Scientist: The target is ribosomal processing cysteine protease Prp from Eubacteriales: MTKVYAEFEGGRCLLNLEGHATGSPEVCAAVSGIVYALAGYVTNAERDGHAEIYSMRMDSGRALLHFHGDDRVCGACEMAFVGLMQIEKQHPEHIKVNFAPD

The starting antibody Fv, numbered sequentially along each chain, is: VH: EVQLVESGGGLVQPGGSLRLSCAASGFDFSVSQMNWVRQAPGKGLEWVSYISRLGVFIYYADSVKGRFTISRDNAKNSLYLQMNSLRAEDTAVYYCARYVNSESDRGIAFILGYWGQGTLVTVSS VL: DIVMTQSPLSLPVTPGEPASISCRSSQSVLFAGRQDFLDWYLQKPGQSPQLLIYLASNRYSGVPDRFSGSGSGTDFTLKISRVEAEDVGVYYCMQSAGRITFGQGTRLEIK

Predicted structure:
């Protein structure tokens, strides 16, 4: 089961994924597509002065994205979060999304 | 012109409930992150709650967690605070405040750039 | 929660003189070693708070250049080079490196 943890406030984003390699191949591919798209967008946004990356690490079964950005980066985060929620809705046995403790 | 107008304050007994509203105009409310901040009479500012643009991320101060619920209706340009199990220490002027993106050579920030006039909640026996 | 401590809590000032307000945080607000998420707000009598300074030292749009902010990590200072009558009110520091918290406020008064 892929476990997604996210925090978002004031343009700061923390996105942490674990157990990614242990789920359905189809769900893993969909989640990876969203995460890589966000990571690529934020990397380009930092180059252009719209974001600052604190940490970005993606390897087999894990991803950590920690950054902040302006209003446009907030929009990209919003798309990524909605995408992950839609995957959870369709495949709740393969992915769990938690957007804040408690 | 950006405007935030709070309403719904009043006198209520301990254990009672109130629902505050914040009507927004002059900006795109649907893409704005919002906060509630309160100020007890003669006292300082205390952050109460945050809600993200779509309401996906919601945070509360420990002093109100489990009793207060923040919500928004983007179609009505409105922010809400449902306050239950009210206590005397909840007596305050309640402000809604809009996060604004502000940038400089030193970085990117979101700041509380616009505040409403506040609405007074009095919790008294 | 990060505790924000201001001093002094009451600051009587003669018009035209400088003023200085200190803010200390219980934890560093230099988020991820990058930016100090430390802001200063002024609440004039009978008004809502207004932003003066963000990211420790940046003046918000329309704020006079007699206001300046400095510091990093846990120790911050707001300075007013020459106090004017319109500067009367309560000054708050605020951090957003974690869950938002405010200092207790510093009441600036004309003596």
């Amino acid at each position: 089961m892929t476990k997604v943890y996210a925090e978002f406030e004031g343009g700061r984003c923390l996105l942490n994924l674990e157990g990614h390699a242990t789920g359905s191949p189809e769900v893993c591919a969909a989640v990876s597509g969203i995460v890589y798209a966000l990571a690529g967008y934020v990397t380009n946004a930092e180059r252009d002065g719209h974001a600052e990356i604190y940490s970005m690490r993606m390897d087999s079964g894990r991803a950590l994205l920690h950054f902040h950005g302006d209003d446009r980066v907030c929009g990209a985060c919003e798309m990524a979060f909605v995408g992950l929620m839609q995957i959870e809705k369709q495949h709740p046995e393969h992915i769990k999304v938690n957007f804040a403790p408690d | 012109e950006v405007q935030l107008v709070e309403s719904g304050g009043g006198l209520v007994q301990p254990g009672g409930s109130l629902r505050l509203s914040c009507a927004a105009s002059g900006f795109d409310f649907s893409v704005s992150q919002m906060n509630w901040v309160r100020q007890a009479p003669g006292k300082g500012l205390e952050w109460v709650s945050y809600i993200s643009r779509l309401g996906v991320f919601i945070y509360y101060a420990d002093s109100v967690k489990g009793r207060f619920t923040i919500s928004r209706d983007n179609a009505k340009n409105s922010l809400y605070l449902q306050m239950n199990s009210l206590r005397a220490e909840d007596t305050a002027v309640y402000y809604c405040a809009r996060y604004v993106n502000s940038e400089s050579d030193r970085g990117i920030a979101f700041i509380l750039g616009y505040w409403g006039q506040g609405t007074l909640v009095t919790v008294s026996s | 929660d990060i505790v924000m401590t201001q001093s002094p809590l009451s600051l009587p000032v003669t018009p035209g003189e400088p003023a200085s307000i200190s803010c200390r945080s219980s934890q560093s607000v230099l988020f991820a070693g990058r930016q100090d998420f430390l802001d200063w707000y002024l609440q004039k009598p009978g008004q809502s708070p207004q932003l003066l300074i963000y990211l420790a030292s940046n003046r918000y749009s329309g704020v006079p250049d007699r206001f300046s902010g400095s510091g990093s990590g846990t120790d911050f200072t707001l300075k007013i080079s020459r106090v004017e009558a319109e500067d009367v009110g309560v000054y708050y520091c605020m951090q957003s490196a974690g869950r938002i918290t405010f200092g207790q406020g510093t009441r600036l008064e004309i003596k």

Colleague: All structures and binding outcomes here are computed, not measured.

Scientist: What do heavy-chain D28T, N101S and F110S do together?

Colleague: They are predicted to impair binding, so the starting design remains the parent. In CDR-H3, S110 gains hydrogen bonds but loses the ring's packing against target G11, D70, D71 and C74, and S101 also packs less. Position 28 makes no lasting contact either way.

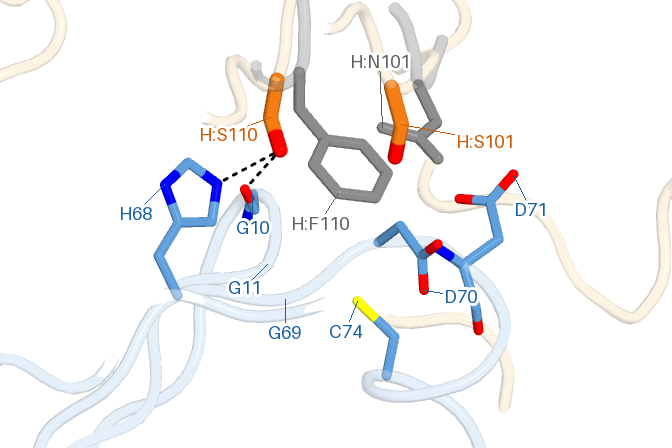
Heavy-chain F110S and N101S, old side chains gray and new orange, beside target G10, D70 and D71 in blue. In every panel, a dashed line is a polar contact in that particular model; the text goes by what most predictions agree on, which may be fewer bonds.

Scientist: And heavy-chain Q33H, in CDR-H1?

Colleague: Predicted affinity is far lower. Glutamine hydrogen-bonds to the target G10 backbone, while histidine rests against target F8 instead, apparently a poor exchange.

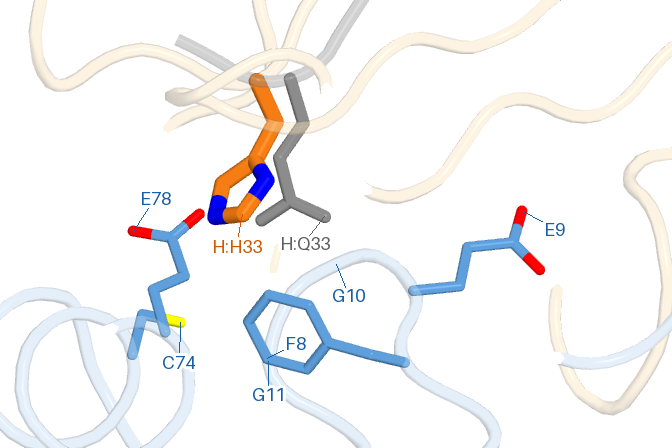
Heavy-chain Q33H near target F8 and G10.

Scientist: What about heavy-chain F110S alone?

Colleague: It is a poorer predicted binder. Serine hydrogen-bonds to the target G10 backbone but gives up most of phenylalanine's packing, suggesting that this surface needs nonpolar bulk.

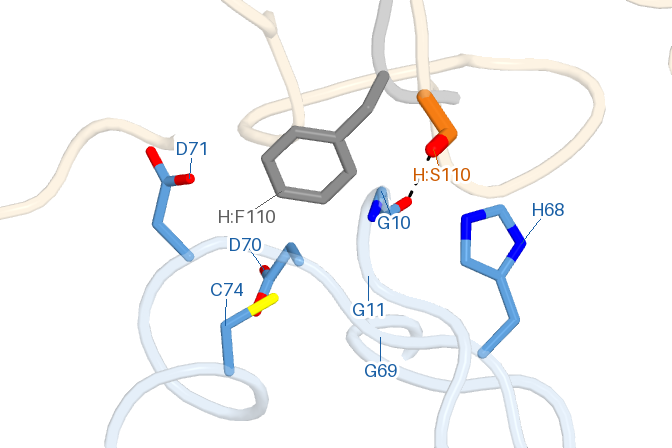
Heavy-chain F110S with target G10, D70 and C74.

Scientist: How do heavy-chain Y50F and light-chain A32N and S96Y fare?

Colleague: Predicted affinity is essentially unchanged, and the parent stays. F50 still lies against target E9, and N32 against target Y54. Y96 keeps the hydrogen bond to target R12, which uses the binder's backbone and needn't depend on serine.

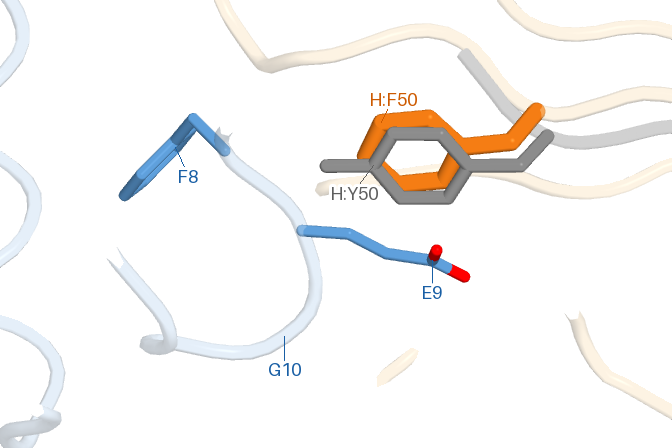
Heavy-chain Y50F beside target E9.

Scientist: And heavy-chain Y50K, in CDR-H2?

Colleague: This candidate is expected to be a much weaker binder. A salt bridge to target E9 replaces the packing there, while heavy-chain R53 loses its bridge to target E78. Opposite charge seems no substitute for the ring.

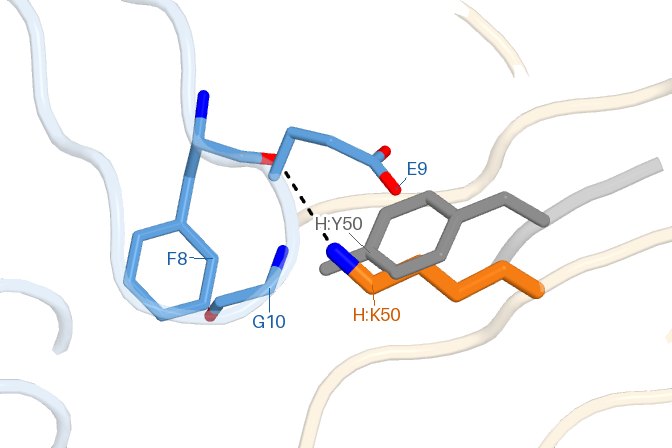
Heavy-chain Y50K with target F8, E9 and G10.

Scientist: What about heavy-chain R53Y with light-chain R34S and S96D?

Colleague: They are predicted to impair binding severely, and the complex cannot be modelled reliably. The parent's arginines form salt bridges with target E78 and E52, respectively. Removing them may matter, but no substitution can be singled out.

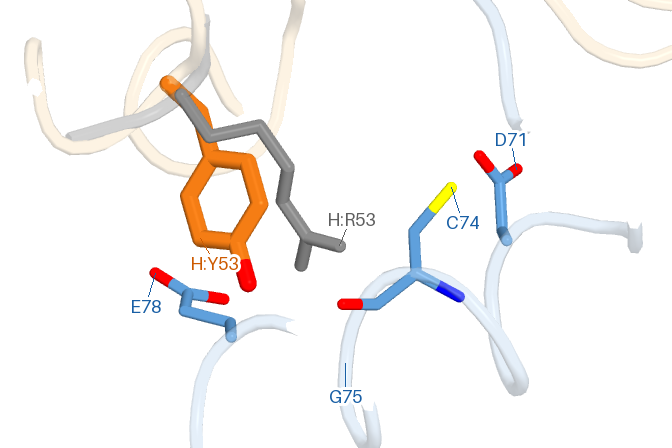
Heavy-chain R53Y laid onto the parent's pose, near target E78.

Scientist: Suppose heavy-chain N101A and I108S come with light-chain F31Y?

Colleague: Predicted affinity is about level, so none is adopted. Y31 adds a hydrogen bond to target H66. Meanwhile A101 loses its bond to the target D71 backbone, and S108 sheds most of isoleucine's packing. Gains and losses may cancel.

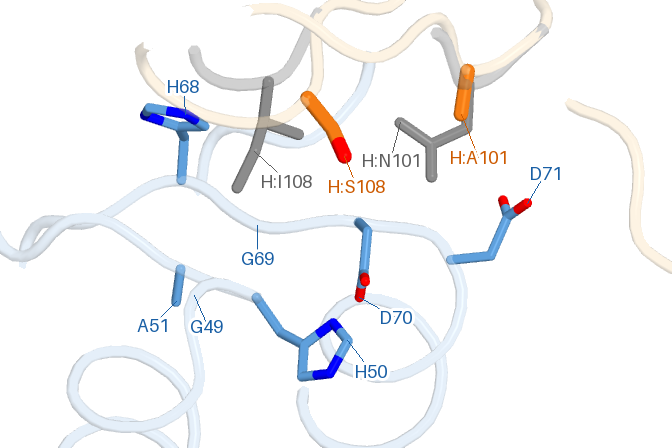
Heavy-chain I108S and N101A near target H68, D70 and D71.

Scientist: What does light-chain F31K do in CDR-L1?

Colleague: It makes a far poorer predicted binder. Phenylalanine sits against target R12, Y54 and H66, but lysine pairs with target E9 in a shifted pose. A positive charge probably fits badly beside that arginine.

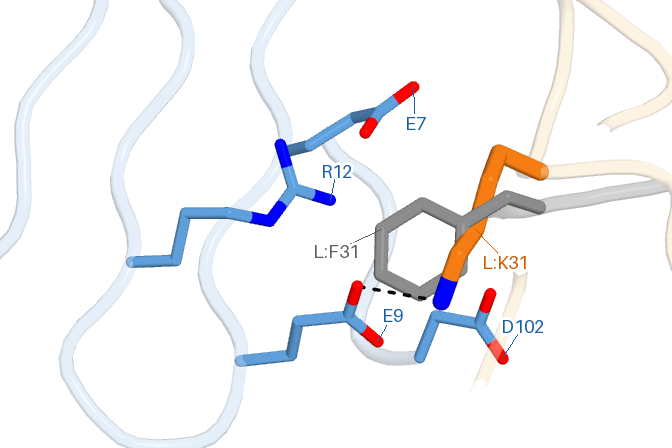
Light-chain F31K near target E7, E9 and R12, with the parent laid onto the new pose.

Scientist: And heavy-chain F110L?

Colleague: Predicted binding hardly changes, and the parent is kept. Leucine packs only against target D70, yet avoids serine's penalty. Hydrophobic bulk may matter more here than the ring's full reach.

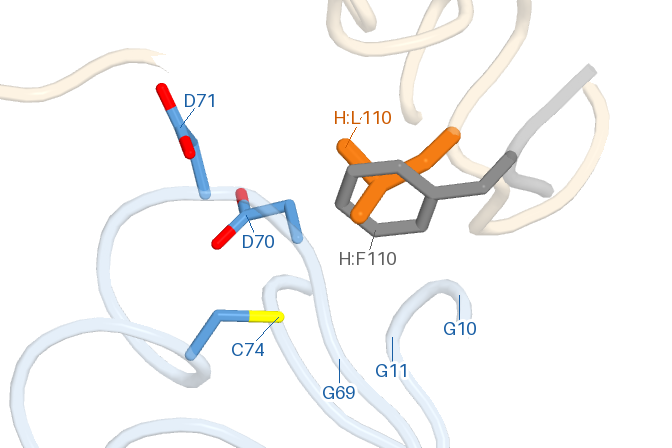
Heavy-chain F110L beside target G10, D70 and C74.

Scientist: How about heavy-chain Q33E?

Colleague: It is expected to be a much weaker binder. The pose moves, taking this residue from target G10 to Y54. Glutamate lacks glutamine's hydrogen-bond donor and, like histidine, loses the backbone bond, suggesting that the amide matters.

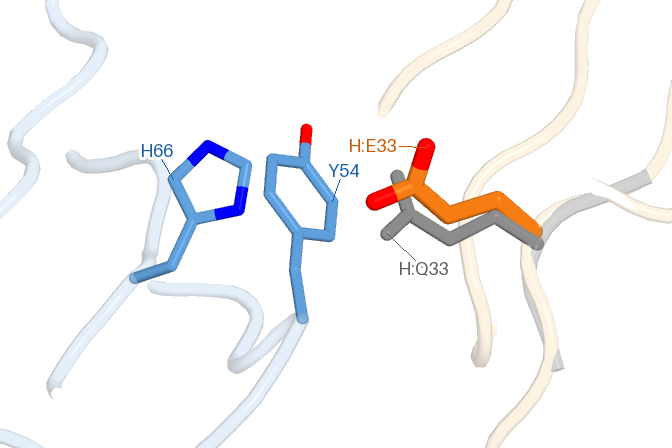
Heavy-chain Q33E near target Y54 and H66, with the parent laid onto the new pose.

Scientist: What happens with heavy-chain N101R plus light-chain F31L and S96R?

Colleague: Predicted affinity is lower. L31 still meets target R12 but no longer Y54 or H66. Both arginines only graze the target, losing hydrogen bonds to its D71 and R12. Any of these losses could contribute.

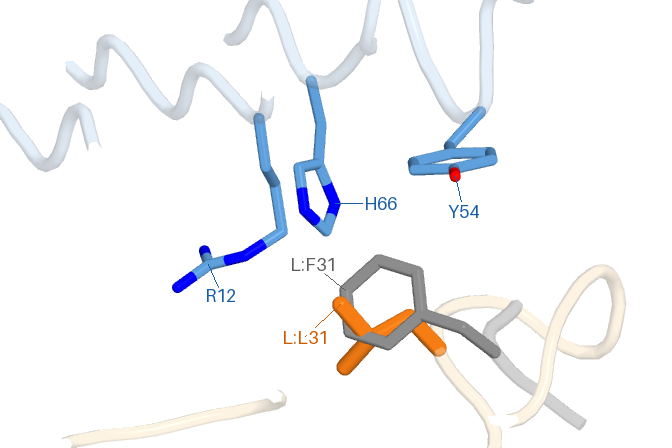
Light-chain F31L with target R12, Y54 and H66.

Scientist: And heavy-chain Y99Q and N101D with light-chain R34K?

Colleague: That candidate is a much poorer predicted binder. D101 puts negative charge beside target D70 and D71, where repulsion is plausible. However, Q99 also loses packing against target G10, and K34 keeps the target E52 salt bridge but drops the bond to the I53 backbone.

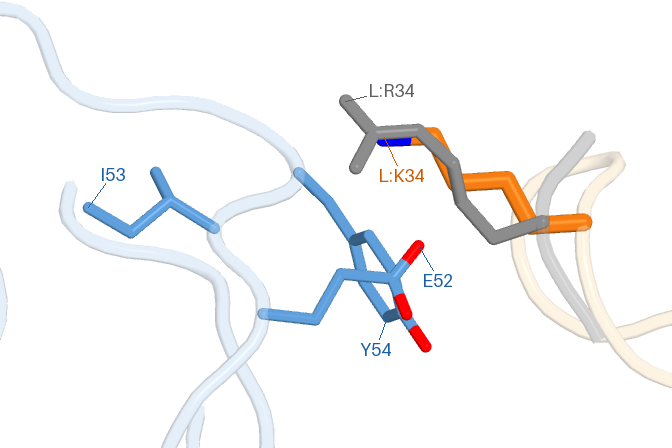
Light-chain R34K beside target E52, I53 and Y54.

Scientist: What about light-chain F31Y alone?

Colleague: It is predicted to improve binding, and this candidate becomes the parent. Tyrosine preserves the ring's contacts with target R12, Y54 and H66 and adds a hydrogen bond to H66, presumably through its hydroxyl. Its earlier companions, heavy-chain N101A and I108S, apparently offset the benefit as a pair.

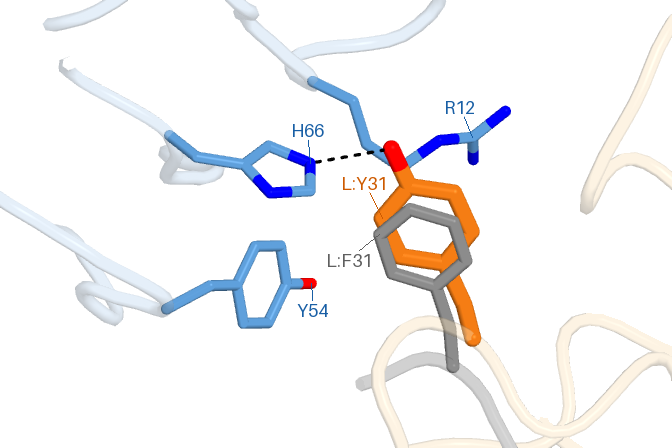
Light-chain F31Y with target R12, Y54 and H66.

Scientist: On that parent, what do heavy-chain V56L and I108S with light-chain A32E do?

Colleague: The result is expected to be a stronger binder, so all three carry forward. L56 keeps the hydrophobic contacts with target M85 and F99, and E32 reaches target H66 as well as Y54. S108 loses isoleucine's packing and the backbone hydrogen bond to target H68. These mixed contacts don't clearly explain the gain.

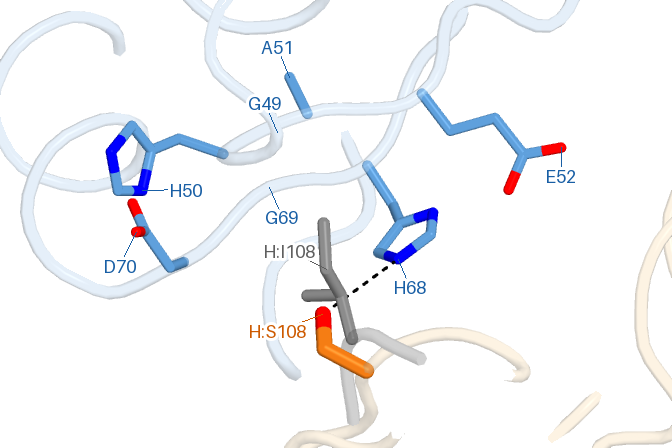
Heavy-chain I108S near target H50, H68 and D70.

Scientist: How do heavy-chain L54G and F57L with light-chain I100L compare?

Colleague: Predicted affinity is far lower, with no trustworthy pose. In the parent's CDR-H2, L54 touches target E78 and F57 nestles among target A6, E7, F8, F81 and F99. Light-chain I100 only brushes target E9, so lost heavy-chain packing is the likelier cause, though it isn't isolated.

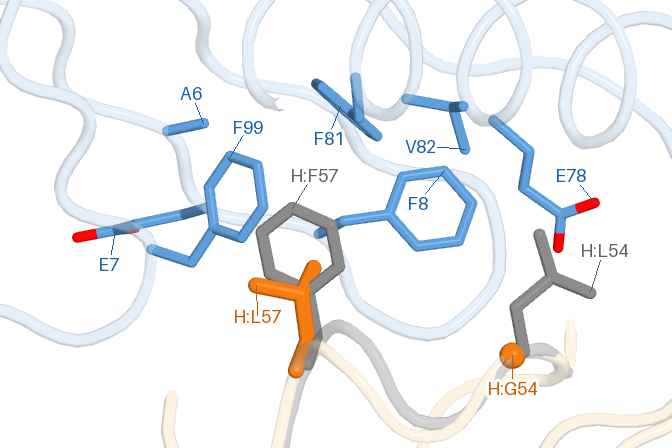
Heavy-chain F57L and L54G laid onto the parent's pose, near target F8, E78 and F81.

Scientist: And heavy-chain Y50M with light-chain Q35H and R99Y?

Colleague: Together they are predicted to impair binding. M50 still contacts target E9, but H35 loses the hydrogen bond to target Y54, and Y99 gives up the salt bridge to target D102. Those polar losses may explain it.

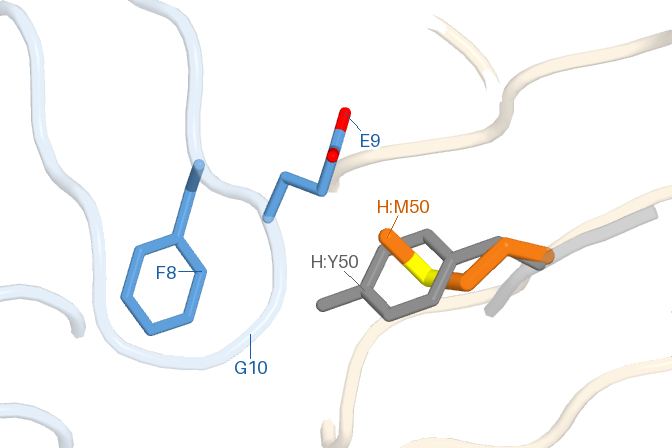
Heavy-chain Y50M beside target E9.

Scientist: Which candidate is best overall?

Colleague: The best predicted binder carries heavy-chain V56L and I108S with light-chain F31Y and A32E: VH: EVQLVESGGGLVQPGGSLRLSCAASGFDFSVSQMNWVRQAPGKGLEWVSYISRLGLFIYYADSVKGRFTISRDNAKNSLYLQMNSLRAEDTAVYYCARYVNSESDRGSAFILGYWGQGTLVTVSS VL: DIVMTQSPLSLPVTPGEPASISCRSSQSVLYEGRQDFLDWYLQKPGQSPQLLIYLASNRYSGVPDRFSGSGSGTDFTLKISRVEAEDVGVYYCMQSAGRITFGQGTRLEIK

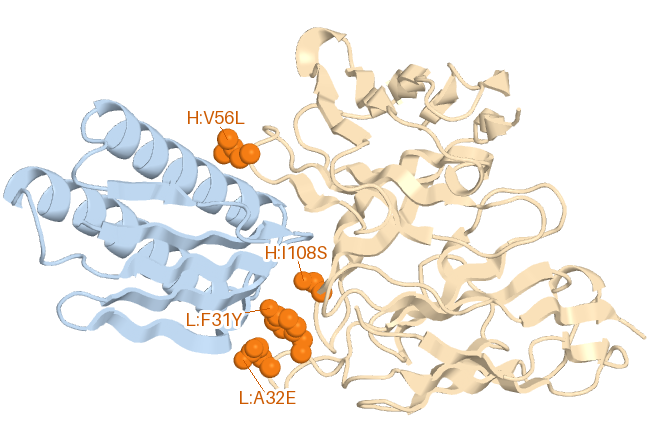
The final complex, with the target pale blue, the binder pale orange and side chains changed from the start as orange spheres.

Scientist: So what does this target want from a binder?

Colleague: The predictions favor tyrosine at light-chain 31, combining ring packing with a hydrogen bond to target H66. On the heavy chain, they favor glutamine at 33 for the target G10 backbone, an aromatic residue at 50, and phenylalanine or leucine at 110.

Combined substitutions give less certain support to heavy-chain L56 and F57 on the target's hydrophobic patch, and to arginines at heavy-chain 53 and light-chain 34 and 99, facing target E78, E52 and D102.

They argue against serine at heavy-chain 110, histidine or glutamate at heavy-chain 33, and probably negative charge at heavy-chain 101. They also disfavor lysine at heavy-chain 50 or light-chain 31, where a new salt bridge comes at the cost of a packed ring.